How does an antibody grip a helical surface where greasy side chains sit among charged ones? It has to cover the former without leaving the latter stranded, cut off from water and lacking a partner. That is the problem posed by this site on a PE domain-containing protein from Actinomycetes.

Target sequence: MSQPMEDRTMTANQARTEFVATCNEIIEIELVLGFLDQAITNSLNTAEPVVALSNDKVAMHASNAFWQLLDLYREASNRCLDLYAARDYAHAVIVSASAGQSSTDTYVSNPTERITQ

Starting antibody Fv: VH: QVQLQQSGPRLVRPSQTLSLTCAISGDSVSTSGIAWSWIRQSPSRGLEWLGRTFYFNRWLNDYAVSVKSRITVNPDTSRNQFTLQLNSVTPEDTALYYCARGPGNLLGLLFGSFDYWGQGTLVTVSS VL: QSALTQPASVSGSPGQSITISCTGTSSGVRDLTYVNWYQQHPDKAPKVLLYEDNKRPSGVSSRFSGSKSGNTASLTISGLQAEDQADYHCSSSLLIIVQVFGGGTKLTVL

A model of the two together, with the target as the first chain:
């Protein structure tokens, strides 16, 4: 197994930078999702009459514009899901680094004592 | 009326591929906008949706982020069934596996439920 | 760490009403995603109990009702009966792609 543990070797500072960048992109893509959601809703309200289908009672008549909006929505959603996973990973690295430092600092009961020794 | 019948091995060794099949009666795997899902259940994680396949202008797949690098869900229209393949399994993949209809039709992305379930297959991953 | 949080257990006596909550985390449940509820008896597959927040499939007793306010959905069982002892699961969609389940609630009828 020659693959290095690159994600596990990310520094806490690098993970904090990635966390912030990822959170900012999530904010932006969630706004895009909100706009697309409204556009899809508007497209359905102006479409041909809706006929209920089995189980979900959903009727389908859709324009090319609706299909294009749905494709964009699915693409944005998949990107957003990847960003959530990346955010969660960076957060876990940050927490692990803090927990390790906290354990070490807890063992040293008094920094002033270390200095006088 | 819709019935889902599962089949597949109950014991899989680590690093191998878990493969399960779900045969459908009373509906068609290719019905436009109807999705076909795999879900698993374990004491530690509860119910966990793994992925789905559905036809909507083309065949589409959606997978849970946690497994998307290892999972494939395929329709088989000639046999009216769909399959789960989960690669590189570990003991953490030990679970009771279900197939289910849903969620998915055009607007069922907003309104769907898992309304028909297979009988369940307990799959153990161990040496 | 589910996007939907349910209490691990609830209990009630026959004839009482109980409520099971299902709460989205800050990034989980959106108003456009319907919440569904499933009942699961031991050694059986889950069965849909409510869909689209509060709609009952044919064959489900009117004793089961649902509501949703903000990021919290609720299942209410009135006139509690012994056969209601089961696990209850909520589910919803994350960004219309990923389906998520709550951790499940074990209902004990005393």
């Amino acid at each position: 197994m020659s693959q290095p543990m690159e994600d596990r070797t990310m520094t806490a500072n690098q993970a904090r930078t990635e966390f912030v960048a990822t959170c900012n992109e999530i904010i932006e893509i969630e706004l895009v999702l909100g706009f697309l959601d409204q556009a899809i809703t508007n497209s359905l309200n102006t479409a041909e009459p809706v006929v209920a289908l089995s189980n979900d009672k959903v009727a389908m008549h859709a324009s090319n514009a609706f299909w294009q909006l749905l494709d964009l929505y699915r693409e944005a959603s998949n990107r957003c899901l990847d960003l959530y996973a990346a955010r969660d990973y960076a957060h876990a690295v940050i927490v692990s680094a803090s927990a390790g430092q906290s354990s070490t600092d807890t063992y040293v009961s008094n920094p002033t004592e270390r200095i006088t020794q | 009326q819709v019935q889902l019948q599962q089949s597949g091995p109950r014991l899989v060794r680590p690093s191998q591929t878990l493969s399960l099949t779900c045969a459908i009666s009373g509906d068609s795997v290719s019905t436009s906008g109807i999705a076909w899902s795999w879900i698993r259940q374990s004491p530690s994680r509860g119910l966990e949706w793994l992925g789905r396949t559905f036809y909507f202008n083309r065949w589409l797949n959606d997978y849970a982020v946690s497994v998307k690098s290892r999972i494939t869900v395929n329709p088989d229209t000639s046999r009216n069934q769909f399959t789960l393949q989960l690669n590189s399994v570990t003991p953490e993949d030990t679970a009771l596996y279900y197939c289910a209809r849903g969620p998915g039709n055009l607007l069922g992305l907003l309104f769907g439920s898992f309304d028909y379930w297979g009988q369940g297959t307990l799959v153990t991953v161990s040496s | 760490q589910s996007a939907l949080t349910q209490p691990a257990s609830v209990s009630g006596s026959p004839g009482q009403s109980i409520t099971i909550s299902c709460t989205g985390t800050s990034s989980g449940v959106r108003d456009l995603t319907y919440v569904n509820w499933y009942q699961q008896h031991p050694d059986k597959a889950p069965k849909v109990l409510l869909y689209e927040d509060n709609k009952r499939p044919s064959g489900v007793s009117s004793r089961f009702s649902g509501s949703k306010s903000g990021n919290t959905a609720s299942l209410t069982i009135s006139g509690l009966q012994a056969e209601d002892q089961a696990d209850y699961h909520c589910s919803s969609s994350l960004l219309i792609i990923v389906q998520v389940f709550g951790g499940g609630t074990k209902l004990t009828v005393l």

All structures and binding outcomes here are computational predictions, and none has been measured. Numbering is sequential along each chain, and binder residues are marked VH or VL.

## Mutant 1

Problem: What does VL Ile96Arg do in CDR-L3?

Solution: Predicted affinity increases, making this the running best. Isoleucine rests against target Tyr73. Arginine keeps that contact and adds a salt bridge to target Asp37, probably because its long stem can pack while its charged tip reaches the acid.

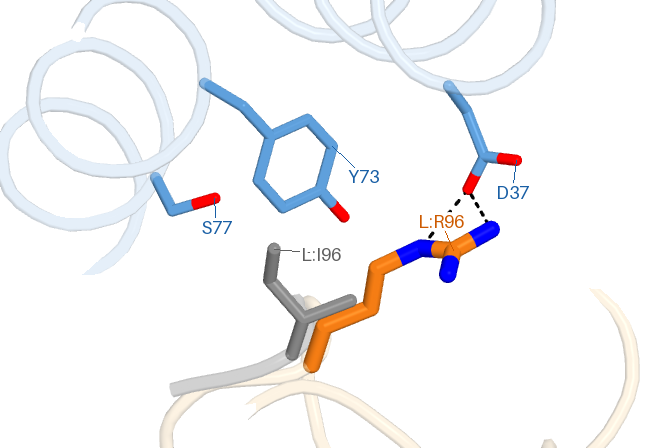
VL Ile96Arg beside target Asp37, Tyr73 and Ser77, with the old side chain gray, the new one orange and the target's residues blue. Here and below, any dashes link polar atoms that lie close in one sampled model; the discussion ignores those that don't recur across predictions.

## Mutant 2

Problem: How does a second arginine, VL Leu94Arg, fare?

Solution: Predicted affinity is about level, so leucine stays. Both side chains lie against target Leu81 and Tyr84, but arginine finds no salt bridge and sits near the like charge of target Arg87.

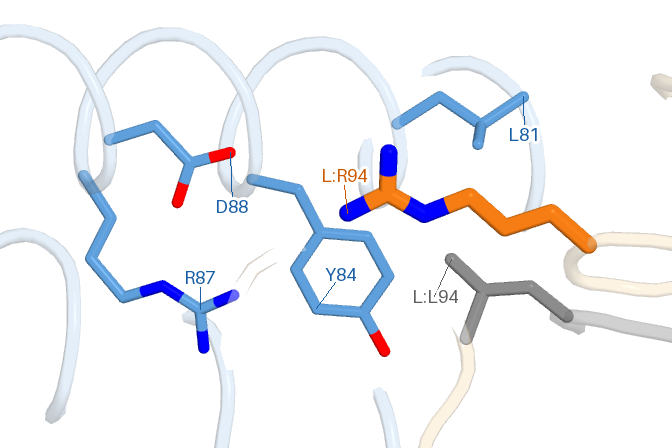
VL Leu94Arg with target Leu81, Tyr84 and Arg87.

## Mutant 3

Problem: What about an aromatic ring, VL Arg96Trp?

Solution: The mutation is computed to be unfavorable. Tryptophan still meets target Tyr73, but the bridge to Asp37 is gone, the likely cause. As the pose shifts, VL Leu95 also leaves target Tyr84.

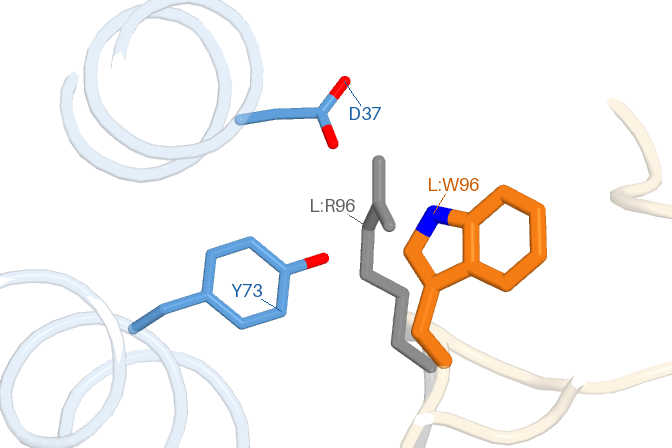
VL Arg96Trp with target Asp37 and Tyr73.

## Mutant 4

Problem: What happens when VH Asn57Gly removes a CDR-H2 side chain?

Solution: The mutant roughly ties in silico and is not kept. Asparagine leans on target Trp67 and glycine only grazes it, suggesting that this contact alone matters little.

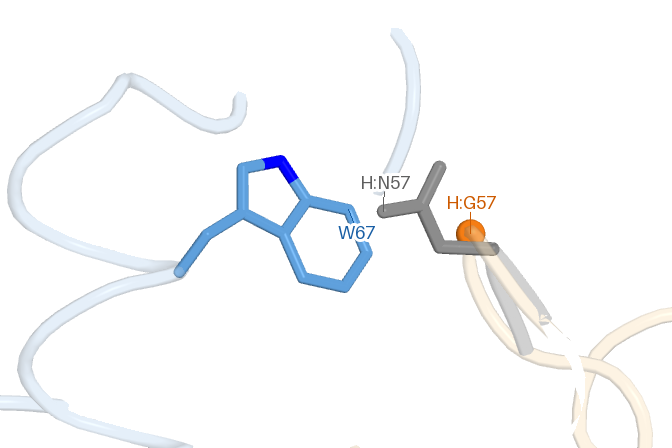
VH Asn57Gly beside target Trp67.

## Mutant 5

Problem: How does VL Glu52Met/Arg96Ile compare?

Solution: It underperforms in silico. VL position 52, in CDR-L2, has no lasting target contact either way, while VL Ile96 keeps target Tyr73 but gives up Asp37. VH contacts with target Arg74 and Leu81 also slip. Reversing the first mutation is the likely cost.

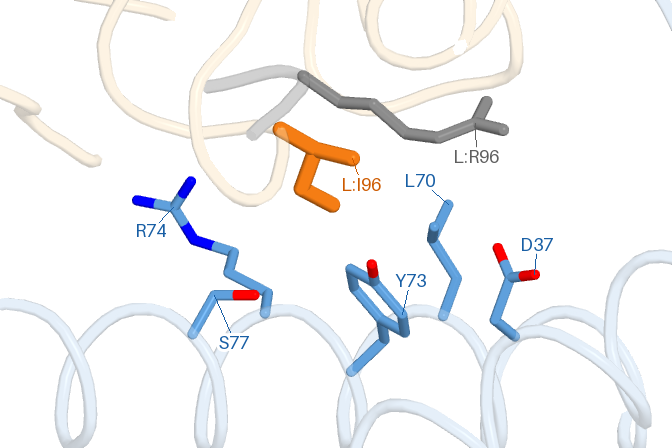
VL Arg96Ile with target Asp37, Tyr73 and Arg74.

## Mutant 6

Problem: What does an acid in CDR-H3, VH Asn105Asp, do?

Solution: Predicted affinity hardly moves, and asparagine stays. Its hydrogen bond to the backbone of target Leu53 is lost, and aspartate finds no steady partner. The contacts do not explain the tie.

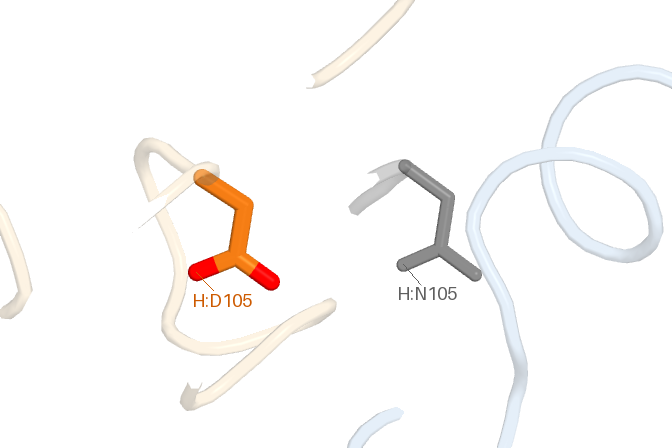
VH Asn105Asp, with the old binder laid onto the new pose and no target residue close enough to draw.

## Mutant 7

Problem: How does VH Leu60Tyr fare in CDR-H2?

Solution: It is computed to be about neutral and is set aside. Tyrosine settles against target Arg74, which leucine only brushes, and the VH Gly33 backbone gains a hydrogen bond to target Asn55. Extra contact need not raise predicted affinity.

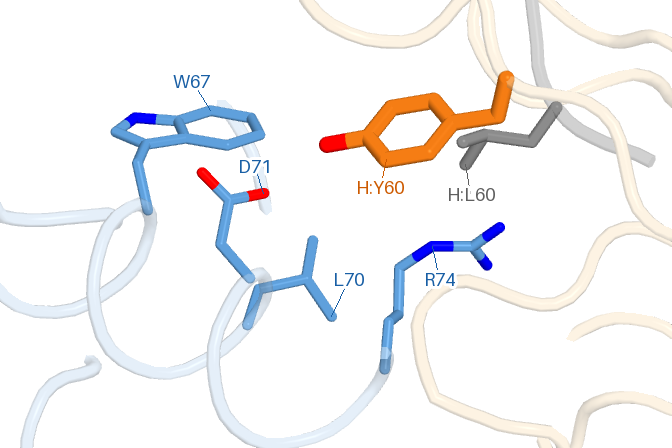
VH Leu60Tyr with target Trp67, Asp71 and Arg74.

## Mutant 8

Problem: What follows from a bulkier residue, VH Asn57Trp?

Solution: Predicted affinity is essentially unchanged, and the running best stands. Tryptophan extends the contact from target Trp67 to Leu70 and Asp71. Perhaps shielding that acid from water offsets the added packing.

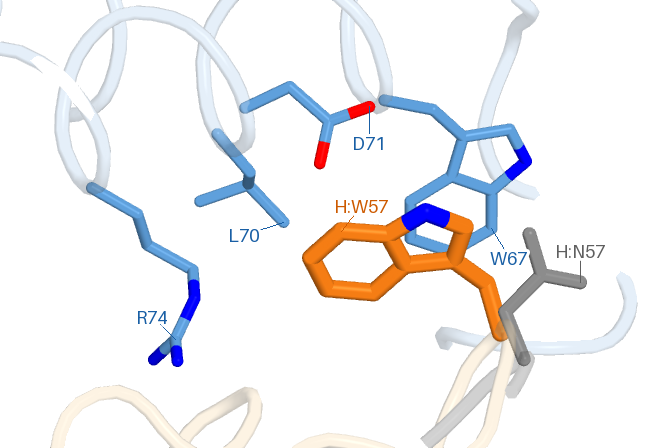
VH Asn57Trp with target Trp67, Leu70 and Asp71.

## Mutant 9

Problem: What does the pair VH Thr31Glu/Leu106Tyr do?

Solution: It outperforms in silico, and both mutations enter the running best. VH position 31, in CDR-H1, makes no steady contact before or after. In CDR-H3, leucine's packing against target Val50 gives way to a hydrogen bond from tyrosine to that residue's backbone. VH Asn105 also gains a hydrogen bond to target Asn55. This comparison alone cannot divide the credit.

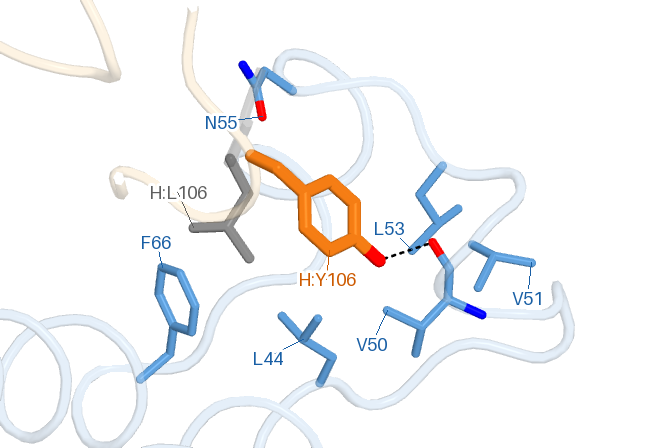
VH Leu106Tyr with target Val50, Leu53 and Asn55.

## Mutant 10

Problem: What if VH Tyr106Leu is made with VH Glu31 left in place?

Solution: Predicted affinity decreases. Leucine finds target Leu44 and Ala52, but the bond to Val50 disappears, as does one from VH Asn105 to target Asn55. This isolates a contribution from tyrosine, plausibly through its hydroxyl anchoring the loop.

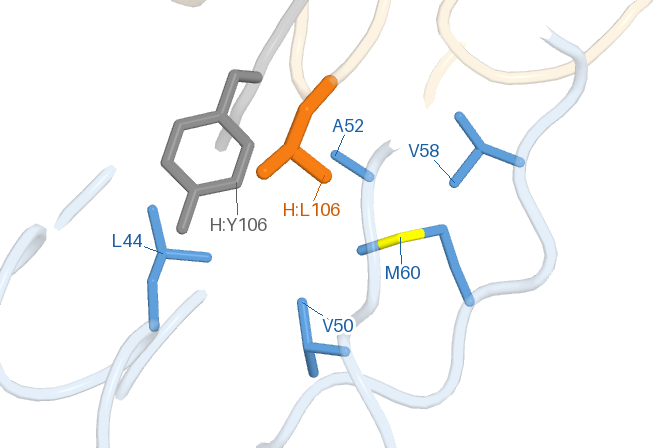
VH Tyr106Leu near target Leu44, Val50 and Ala52, with the old binder laid onto the new pose.

## Mutant 11

Problem: How does VH Leu60Glu/VL Ser26His compare?

Solution: The pair is computed to be unfavorable. Where leucine skims target Arg74, glutamate forms a salt bridge, but it also approaches target Asp71. In CDR-L1, histidine, like serine, makes only glancing contact around target Arg87. Repulsion between the acids may outweigh the bridge, though neither mutation is isolated.

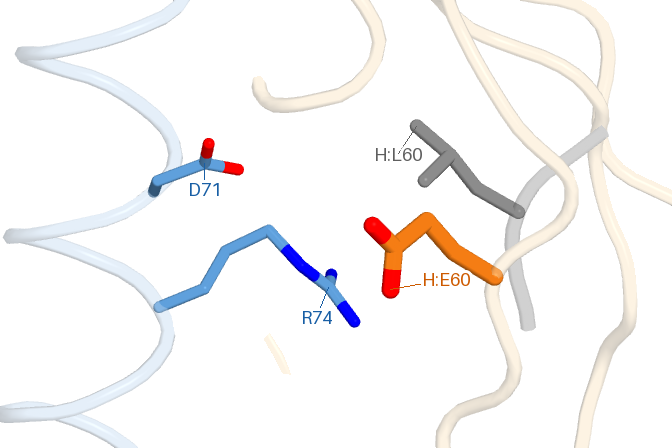
VH Leu60Glu with target Asp71 and Arg74.

## Mutant 12

Problem: What comes of VH Tyr106Leu/VL Leu95Asp?

Solution: Predicted affinity decreases sharply. No reliable pose emerges, so the new contacts are unknown. In the running best, VL Leu95 nestles among target Leu33, Ser77, Cys80, Leu81 and Tyr84. A charge in that largely nonpolar patch probably compounds the loss of tyrosine's bond to target Val50.

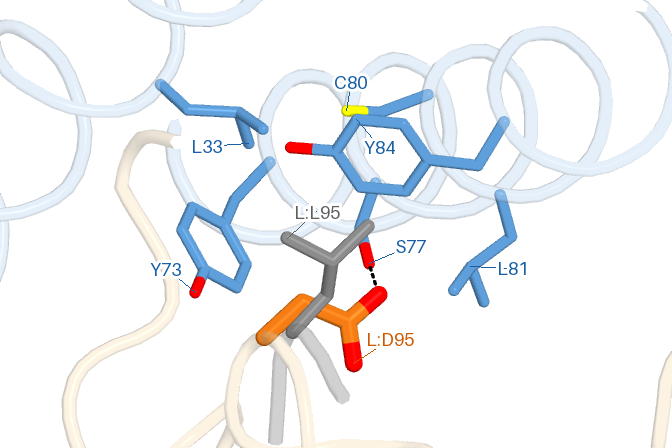
VL Leu95Asp with target Leu33, Cys80, Leu81 and Tyr84.

## Mutant 13

Problem: How does VH Gly108Trp/VL Leu95Met fare?

Solution: This mutant underperforms in silico. Tryptophan trades glycine's backbone hydrogen bond to target Arg74 for packing on Asp37, Ile40 and Tyr73. Methionine keeps leucine's neighbors and adds a backbone bond to target Tyr73. Elsewhere, VH Asn105 loses a bond to target Asn55, and VL Ile97 leaves target Leu81. Either mutation could be responsible.

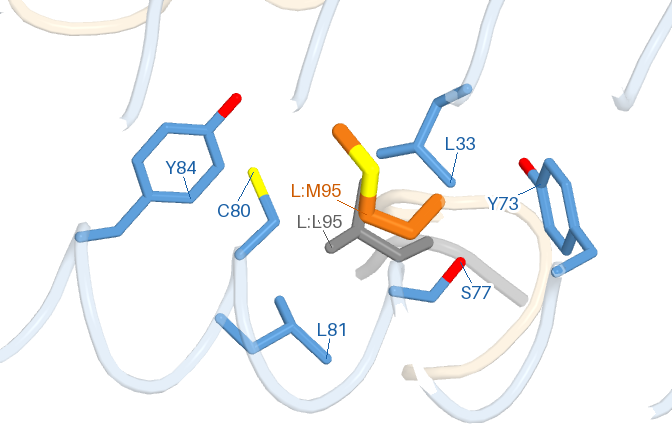
VL Leu95Met with target Leu33, Tyr73 and Leu81.

## Mutant 14

Problem: What does combining VH Asn57Gly/Asn105Asp do?

Solution: The combination is computed to be unfavorable. Glycine loosens the contact with target Trp67, and aspartate drops the hydrogen bonds to target Asn55. Each was tolerated on the earlier running best, so small losses may add up, or VH Asn105 may matter more now that it engages target Asn55.

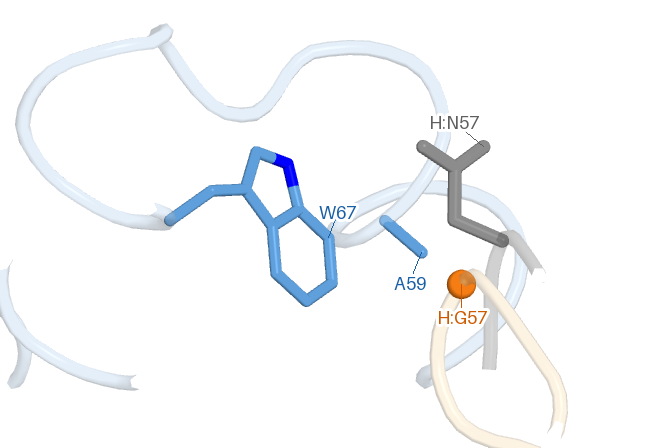
VH Asn57Gly with target Ala59 and Trp67.

## Mutant 15

Problem: What about adjacent rings in CDR-H3, VH Leu107Trp/Gly108Phe?

Solution: Predicted affinity holds about steady, and neither is kept. Tryptophan spreads across target Asp37, Ile40, Leu44, Leu70 and Tyr73 and hydrogen-bonds to Thr41, while phenylalanine takes over leucine's contact with target Val58. The old backbone bonds to target Asn55 and Arg74 vanish, so gains and losses may cancel.

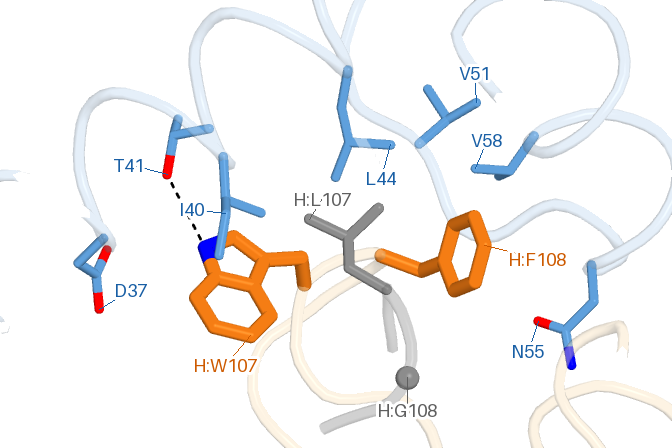
VH Leu107Trp/Gly108Phe with target Ile40, Thr41, Leu44 and Val58.

## Mutant 16

Problem: What does a neutral amide, VL Leu95Asn, do?

Solution: It underperforms in silico by a wide margin. Asparagine touches target Ser77 and makes backbone hydrogen bonds to Tyr73 and Ser77, but abandons Leu33, Cys80, Leu81 and Tyr84. Since the two side chains are similar in size, leucine's hydrophobicity appears to be what counts.

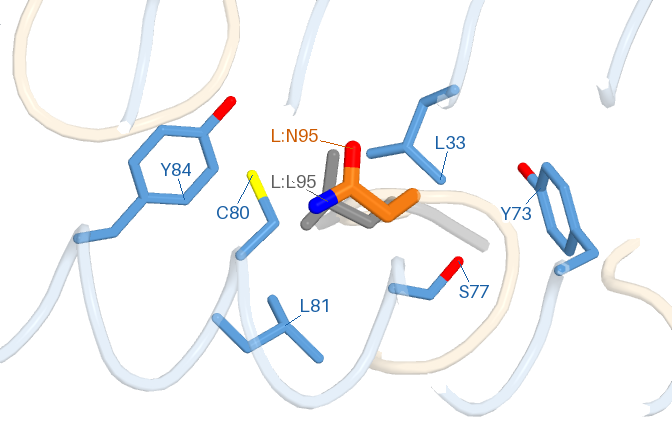
VL Leu95Asn with target Leu33, Tyr73, Ser77 and Leu81.

## The overall best

Mutant 9, carrying VH Thr31Glu/Leu106Tyr and VL Ile96Arg, ranks highest. It far outperforms the start in silico, and its interface is predicted with moderate confidence.

Final sequence: VH: QVQLQQSGPRLVRPSQTLSLTCAISGDSVSESGIAWSWIRQSPSRGLEWLGRTFYFNRWLNDYAVSVKSRITVNPDTSRNQFTLQLNSVTPEDTALYYCARGPGNYLGLLFGSFDYWGQGTLVTVSS VL: QSALTQPASVSGSPGQSITISCTGTSSGVRDLTYVNWYQQHPDKAPKVLLYEDNKRPSGVSSRFSGSKSGNTASLTISGLQAEDQADYHCSSSLLRIVQVFGGGTKLTVL

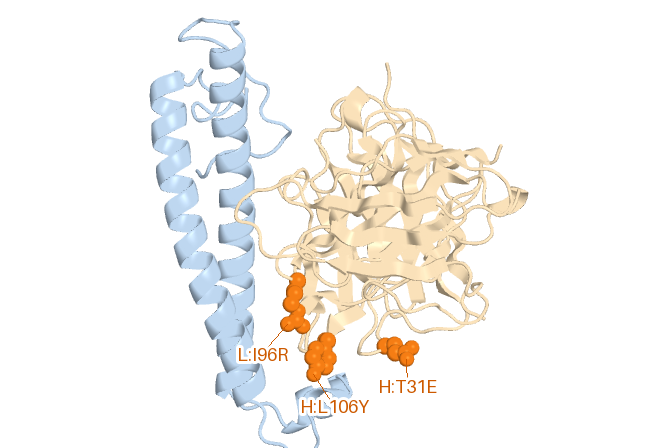
The final complex, with the target pale blue, the binder pale orange and side chains that differ from the start as orange spheres.

## What this target wants

In CDR-L3, the predictions favor leucine at VL 95 for the patch around target Leu33 and Leu81, and arginine at VL 96 for target Asp37. In CDR-H3, they favor tyrosine at VH 106 for the backbone of target Val50, with VH Asn105 bonding to target Asn55.

The model also has VH Phe56 against target Phe66, Trp67 and Leu70, and salt bridges from VH Arg58, Asp62 and Lys68 to target Asp71, Arg74 and Asp82, respectively, though no mutation tests these positions.

The predictions argue against a polar residue at VL 95, losing the charge at VL 96 and, more tentatively, an acid near target Asp71. Larger rings at VH 57, 60, 107 and 108 add contact without a predicted gain in affinity.